# Side-chain changes in a nanobody against a Lon N-terminal domain protein

The target is a Lon N-terminal domain-containing protein from a Verrucomicrobiota bacterium, possibly just one domain of it. The structures and binding effects described here all come from calculation, with nothing measured.

Target: MDEITILPEQAAVMPLPGALLFPHALLPLYIFEPRYREMLDHALARERMFCVTLIKPDRLQWKSPDDFFHVATIGLIRACVGRGDGTSNLILQGLQRVHFTDFVQLHDRQLPAKLDRYLSDLNDLAMLADLMAATFVLDPLRRQQILEQRDLNARLRLVIQYLREETGHAAA

Starting nanobody: EVQLVESGGGVVQPGGSLRLSCVASRIDLSDSDMAWYRQTPGNQRDWLATIAADGSTYYADSVKGRFTVSRDNAKNTVYLQMNSLRPEDTALYYCRDDWEGYWGQGTLVTVSS

The predicted pose of the binder on its target:
């Protein structure tokens, strides 16, 4: 019997420079910043889920929701090992695409977002496309464009195009 | 207090293999996420591999394909099988569980030609 995953109405957001999460993909994370350590404690006590999103490339860090992309992936904490000093190493597995519709104003240390599904095809070819993007496409903005592409054929064309450009440029 | 004891380190030639063991006292490892780390002098401990409570395994890119983590719940032991060892794998190796515990003493692996 397959596990049925229910999308929570809201979840914490971890904006990262240069990184994002695709559905099915695994993302090892090192959690050391106080705000994200608090986020992790909260998630571990509940559904073990939070979202990863890409910080926009012209920003060094984020201060407000305008600094990161709003189509992202909610992930499940598959494993978490503490380092004895309040920091942790964890494995996050991407579950599904989400869209941040609103941001809940809480204490300064957490940024929960209201979530909607960002619907796309759910089949073996979609899984392959997302895993290829996660594994082989290097440029973060290109990865974000693939993540935002709902149409599977268009998404596959983007993946192929970007792989050719990233590997072929040295030869040309 | 909880203690994790690493063993199985030693001196090997490049290309060789070793199996490290991590035995826990005073806790049952069967429901824990467990991870292996290594440390060279002057550096932080680097994450290498994790075995989740459900048996799923995860690896850092630097060791993927060469190292295998496994668990024997009957012996309350986690293993790290290290193959195709390289000089850069020389380090102290540690295990940790998902509980707040202390780092153990580690086990030294030396890969030298």
């Amino acid at each position: 019997m397959d596990e049925i995953t229910i999308l929570p109405e809201q979840a914490a957001v971890m904006p990262l420079p240069g990184a994002l999460l695709f559905p099915h993909a695994l993302l090892p994370l090192y959690i050391f910043e106080p705000r994200y350590r608090e986020m992790l404690d909260h998630a571990l006590a509940r559904e073990r889920m939070f979202c990863v999103t890409l910080i926009k490339p012209d920003r060094l860090q984020w201060k407000s929701p305008d600094d990161f992309f709003h189509v992202a992936t909610i992930g499940l904490i598959r494993a978490c090992v503490g380092r004895g000093d309040g920091t942790s190493n964890l494995i996050l597995q991407g579950l599904q695409r989400v869209h941040f519709t609103d941001f809940v104003q809480l204490h300064d240390r957490q940024l929960p977002a209201k979530l909607d599904r960002y619907l796309s095809d759910l089949n073996d070819l979609a899984m392959l496309a997302d895993l290829m993007a996660a594994t082989f496409v290097l440029d973060p903005l290109r990865r974000q464009q693939i993540l935002e592409q709902r149409d599977l054929n268009a998404r596959l064309r983007l993946v192929i195009q970007y792989l050719r450009e990233e590997t072929g440029h040295a030869a040309a | 207090e909880v203690q994790l004891v690493e063993s199985g380190g030693g001196v090997v030639q490049p290309g060789g293999s070793l199996r490290l063991s991590c035995v826990a006292s005073r806790i049952d490892l069967s429901d824990s996420d467990m991870a292996w780390y290594r440390q060279t002098p002057g550096n932080q401990r680097d994450w290498l591999a994790t075995i989740a409570a459900d048996g799923s395994t995860y690896y850092a890119d630097s060791v993927k394909g060469r190292f295998t983590v496994s668990r024997d719940n009957a012996k309350n032991t986690v293993y790290l099988q290290m193959n195709s060892l390289r000089p850069e794998d020389t380090a102290l190796y540690y295990c940790r569980d998902d509980w707040e515990g202390y780092w153990g003493q580690g086990t030294l692996v030396t890969v030298s030609s």

Numbering is sequential along each chain. The starting nanobody sits against several target strands and an adjoining loop. In CDR1, D33 rests on target A79 and hydrogen-bonds to the backbone of C80, while A35 lies against V81. In CDR2, D54 forms a salt bridge with target R78, S56 hydrogen-bonds to the same arginine, and Y58 covers L26 and I91. R96 in CDR3 reaches target G82 and R83. From the framework, Y37, R45 and W103 gather around target R83, and W47 lies across P28, N89 and I91.

Each variant is built on, and compared with, the best design so far: the incumbent.

1. What does D33I/A35Q do in CDR1? Computed binding goes down sharply, and the variant has no reliable pose. Isoleucine lacks the polar side chain that D33 offers to target C80, while glutamine puts a longer, polar group where A35 meets V81. Either could be responsible.

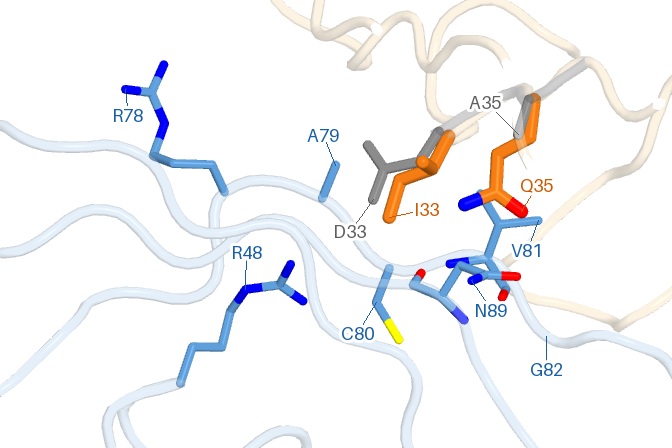
D33I/A35Q overlaid on the earlier pose near target A79, C80 and V81, with old side chains gray, new ones orange and target residues blue. The close-ups each come from a single predicted structure, whose polar contacts are dashed; the text follows the consensus of the predictions, so the two can differ.

2. How does D33F/D97I fare? Predicted affinity falls steeply, with no dependable placement on the target. The binder's D97 only grazes target V81 and G82, whereas D33 has a hydrogen bond that a phenyl ring cannot make. That points toward position 33, though the replacements are not tested separately.

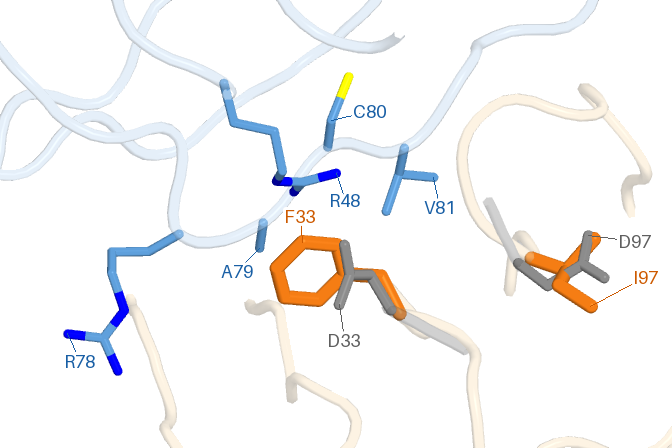
D33F/D97I superimposed on the earlier pose, beside target A79, C80 and V81.

3. What follows from Y58S/D97N? A large fall in predicted affinity, and an uncertain pose. Serine keeps a hydroxyl but gives up the ring with which Y58 covers target L26 and I91. Losing that hydrophobic cover seems a likelier cause than the modest switch from aspartate to asparagine.

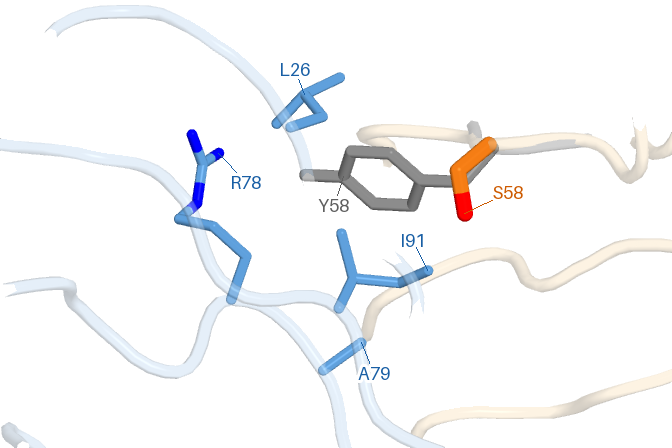
Y58S placed on the earlier pose, with target L26 and I91.

4. Where does A52S/R96T lead? Computed binding goes far down, and the model cannot settle on a complex. The binder's A52 lightly brushes target R78 and A79, while R96 hydrogen-bonds to the G82 backbone and leans on R83. Short, branched threonine may lack the reach for this stretch, but serine's share is unknown.

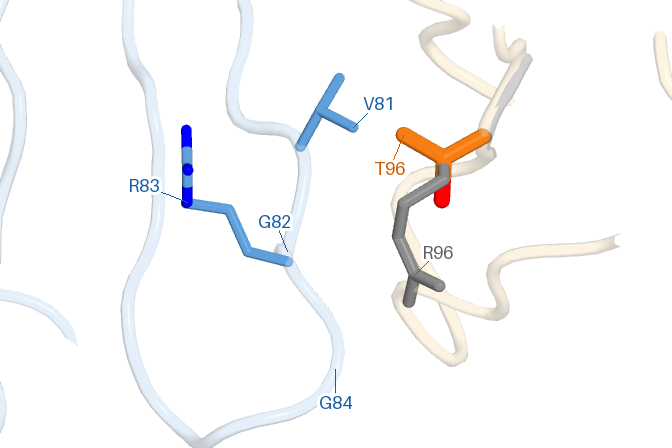
R96T next to target V81, G82 and R83.

5. What about Y58K/G101F? Predicted affinity falls a long way, leaving no trustworthy pose. Lysine brings a charge to the hydrophobic patch formed by target L26 and I91. In CDR3, phenylalanine adds a large ring where glycine only skims target G84, so crowding is also possible.

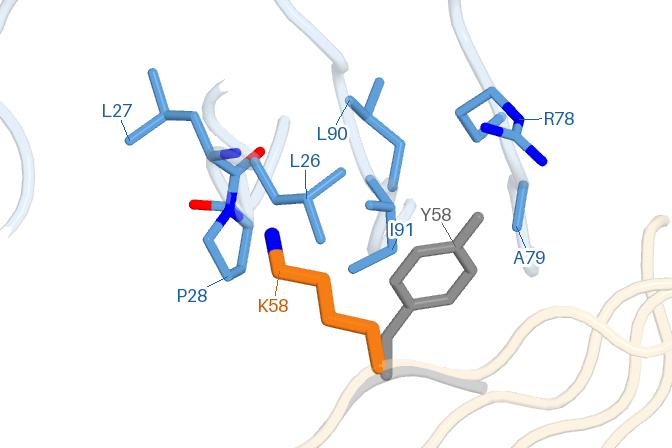
Y58K overlaid on the earlier pose, near target L26, P28 and I91.

6. What comes of R96Q/D97H in CDR3? Predicted affinity rises, and this variant becomes the incumbent. Q96 gives up arginine's contacts with target G82 and R83 and settles against V81, while H97 stays as marginal as D97 was. Removing a positive charge beside target R83 may help, although the gain belongs to the pair.

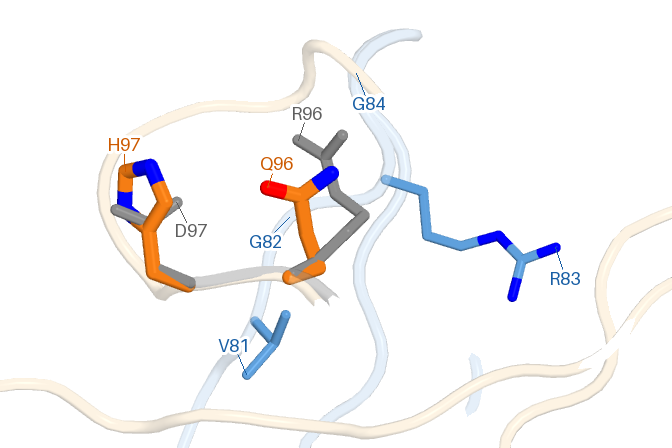
R96Q/D97H alongside target V81, G82 and R83.

7. How does the new incumbent respond to T50M/D98W? Its computed binding goes down heavily, and the pose becomes uncertain. The binder's T50 has only a glancing contact with target A79, as D98 does with C80 and V81. Both replacements are bulkier, and light contact need not mean there is room to spare.

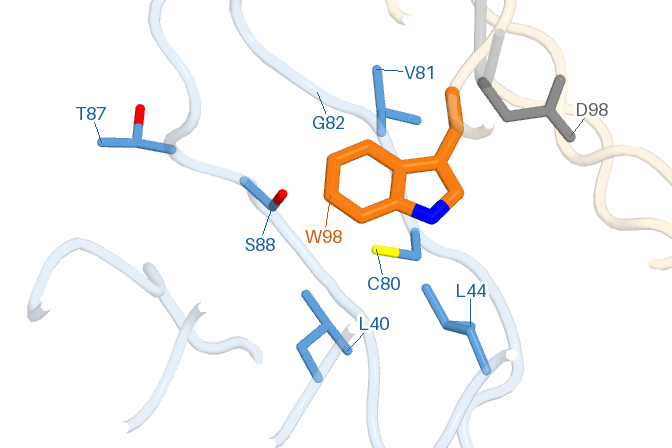
D98W with target C80, V81 and G82.

8. What is the effect of Y58I/G101S? Predicted affinity falls markedly, without a credible pose. Isoleucine is hydrophobic, like target L26 and I91, but lacks tyrosine's reach and flat face. Serine, though small, could restrict a CDR3 backbone shape that glycine allows near target R83 and G84.

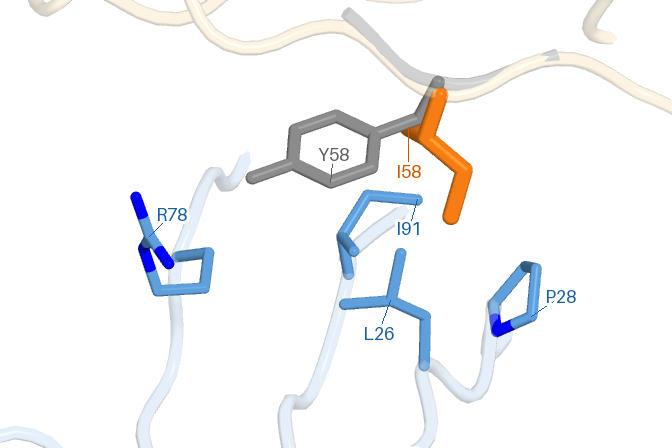
Y58I superimposed on the earlier pose, facing target L26 and I91.

9. What happens with S56G/Q96M? Computed binding goes up, and both replacements join the incumbent. G56 loses serine's hydrogen bond to target R78 and makes no lasting contact, so that bond appears dispensable. M96 lies against target V81 as Q96 did, and its nonpolar chain plausibly suits valine better, though glycine may contribute too.

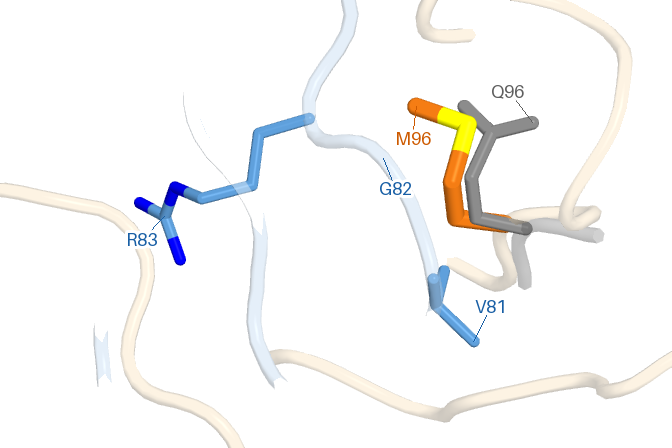
Q96M beside target V81, G82 and R83.

10. How does D33P/G101L compare? Predicted affinity falls drastically, and no convincing pose emerges. Proline removes the side chain that can hydrogen-bond to target C80, and it stiffens CDR1. Leucine adds bulk near target R83 and G84, so the loss could come from either loop.

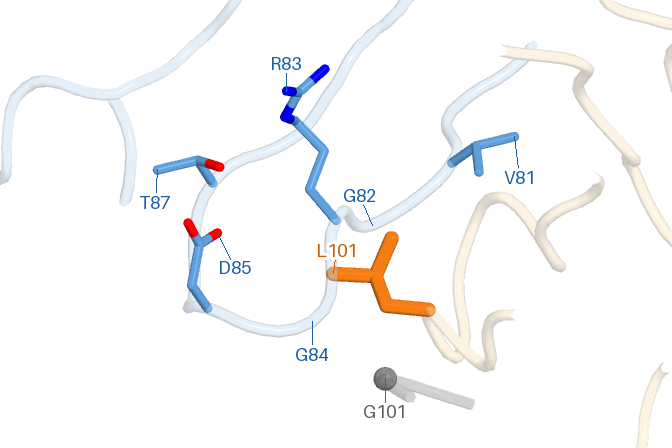
G101L placed on the earlier pose, near target R83 and G84.

11. What does A52R/G101W bring? Computed binding goes down by a wide margin, with the placement left in doubt. Arginine puts a long, positive side chain where alanine brushes target R78, which may cause repulsion. Tryptophan meanwhile asks for far more space than glycine takes up beside target R83 and G84.

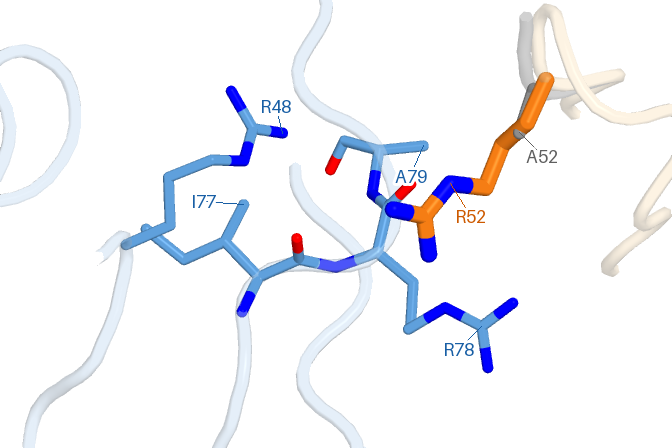
A52R overlaid on the earlier pose, by target R78 and A79.

12. And Y58V/G101K? Here predicted affinity falls severely, and the pose is unreliable. Valine is probably too short to cover target L26 and I91, and lysine brings positive charge toward target R83. Small, charged and branched replacements for Y58 have now all accompanied large losses, though never as lone changes.

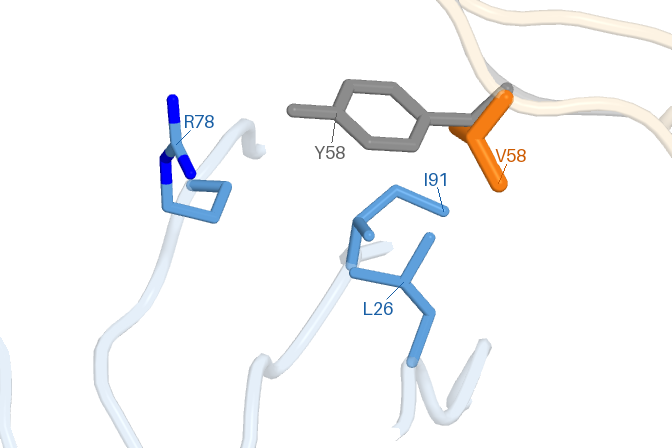
Y58V superimposed on the earlier pose, with target L26 and I91.

13. What results from M96H/D98F? Computed binding goes a long way down, and the complex is no longer well defined. Histidine swaps the flexible chain lying on target V81 for a rigid, polar ring. Phenylalanine, like tryptophan earlier, replaces the binder's D98 with an aromatic group at the edge of target C80 and V81. Either ring might fit poorly.

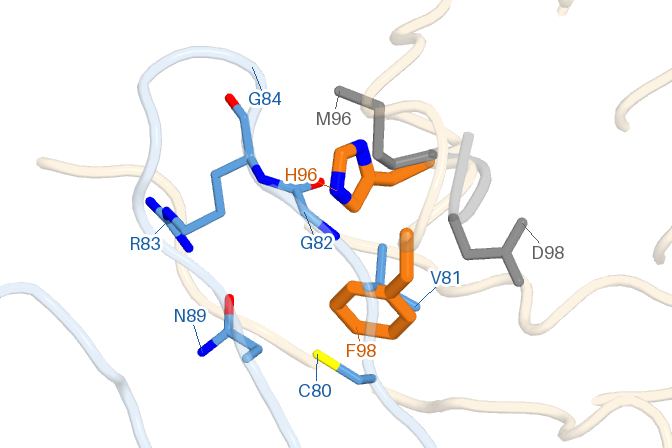
M96H/D98F placed on the earlier pose, along target C80, V81, G82 and R83.

14. How does M34E/A52S turn out? Predicted affinity falls, though the nanobody keeps a defined pose. E34 still just brushes target V81, S52 does the same at R78 and A79, and M96 even gains contact with target R83. These contacts do not explain the loss. Position 34 usually points into a nanobody's core, where a charge could be costly.

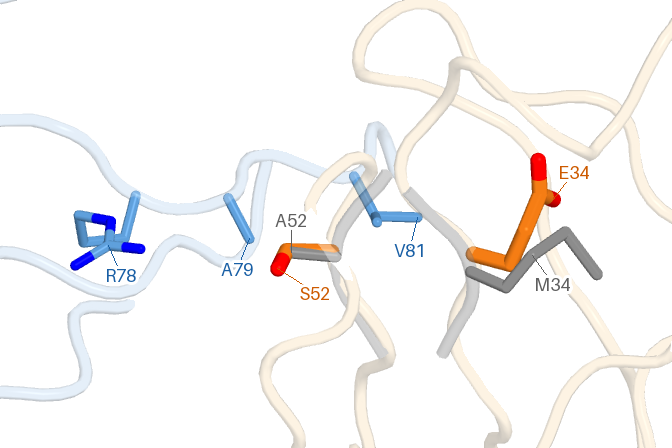
M34E/A52S near target R78, A79 and V81.

15. What does A35P/G101L do? Computed binding goes down greatly, with no secure pose. The binder's A35 sits against target V81, and proline there could distort the strand that carries it. G101L also appeared in an earlier heavy loss, so proline cannot be singled out.

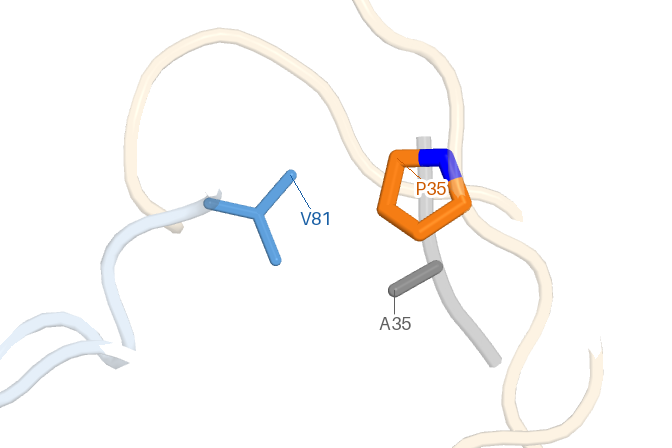
A35P next to target V81.

The best design overall is variant 9, which differs from the start by S56G/R96M/D97H. Its predicted affinity is far higher than the starting nanobody's, and its interface is modelled with confidence.

Final nanobody: EVQLVESGGGVVQPGGSLRLSCVASRIDLSDSDMAWYRQTPGNQRDWLATIAADGGTYYADSVKGRFTVSRDNAKNTVYLQMNSLRPEDTALYYCMHDWEGYWGQGTLVTVSS

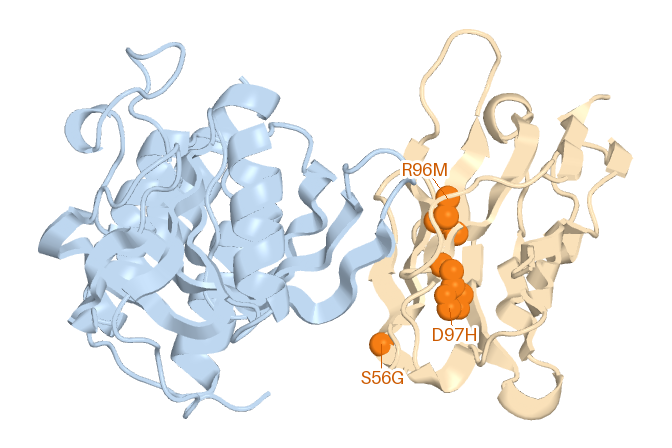
The whole final complex, with the target pale blue, the nanobody pale orange and the side chains that differ from the start as orange spheres.

What does this target want from a binder? The predictions favor a small polar side chain, D33, to meet the target's C80 backbone, and a broad aromatic one, Y58, over L26 and I91. At target V81 they favor small A35 together with a flexible, uncharged residue at 96, methionine in the best design. That design also has histidine at 97 and glycine at 56, neither tested alone.

The rest of the interface is never varied. The binder's acidic D54 pairs with target R78, W47 covers P28, N89 and I91, and Y37 hydrogen-bonds to N89 and rests on R83. W103 and the backbone of R45 both hydrogen-bond to target R83.

The predictions disfavor variants that replace the binder's D33, A35, Y58 or G101, add bulk at 50, 52 or 98, or put a charge at 34. Because the replacements all come in pairs, these are patterns and do not settle the effect of any single residue.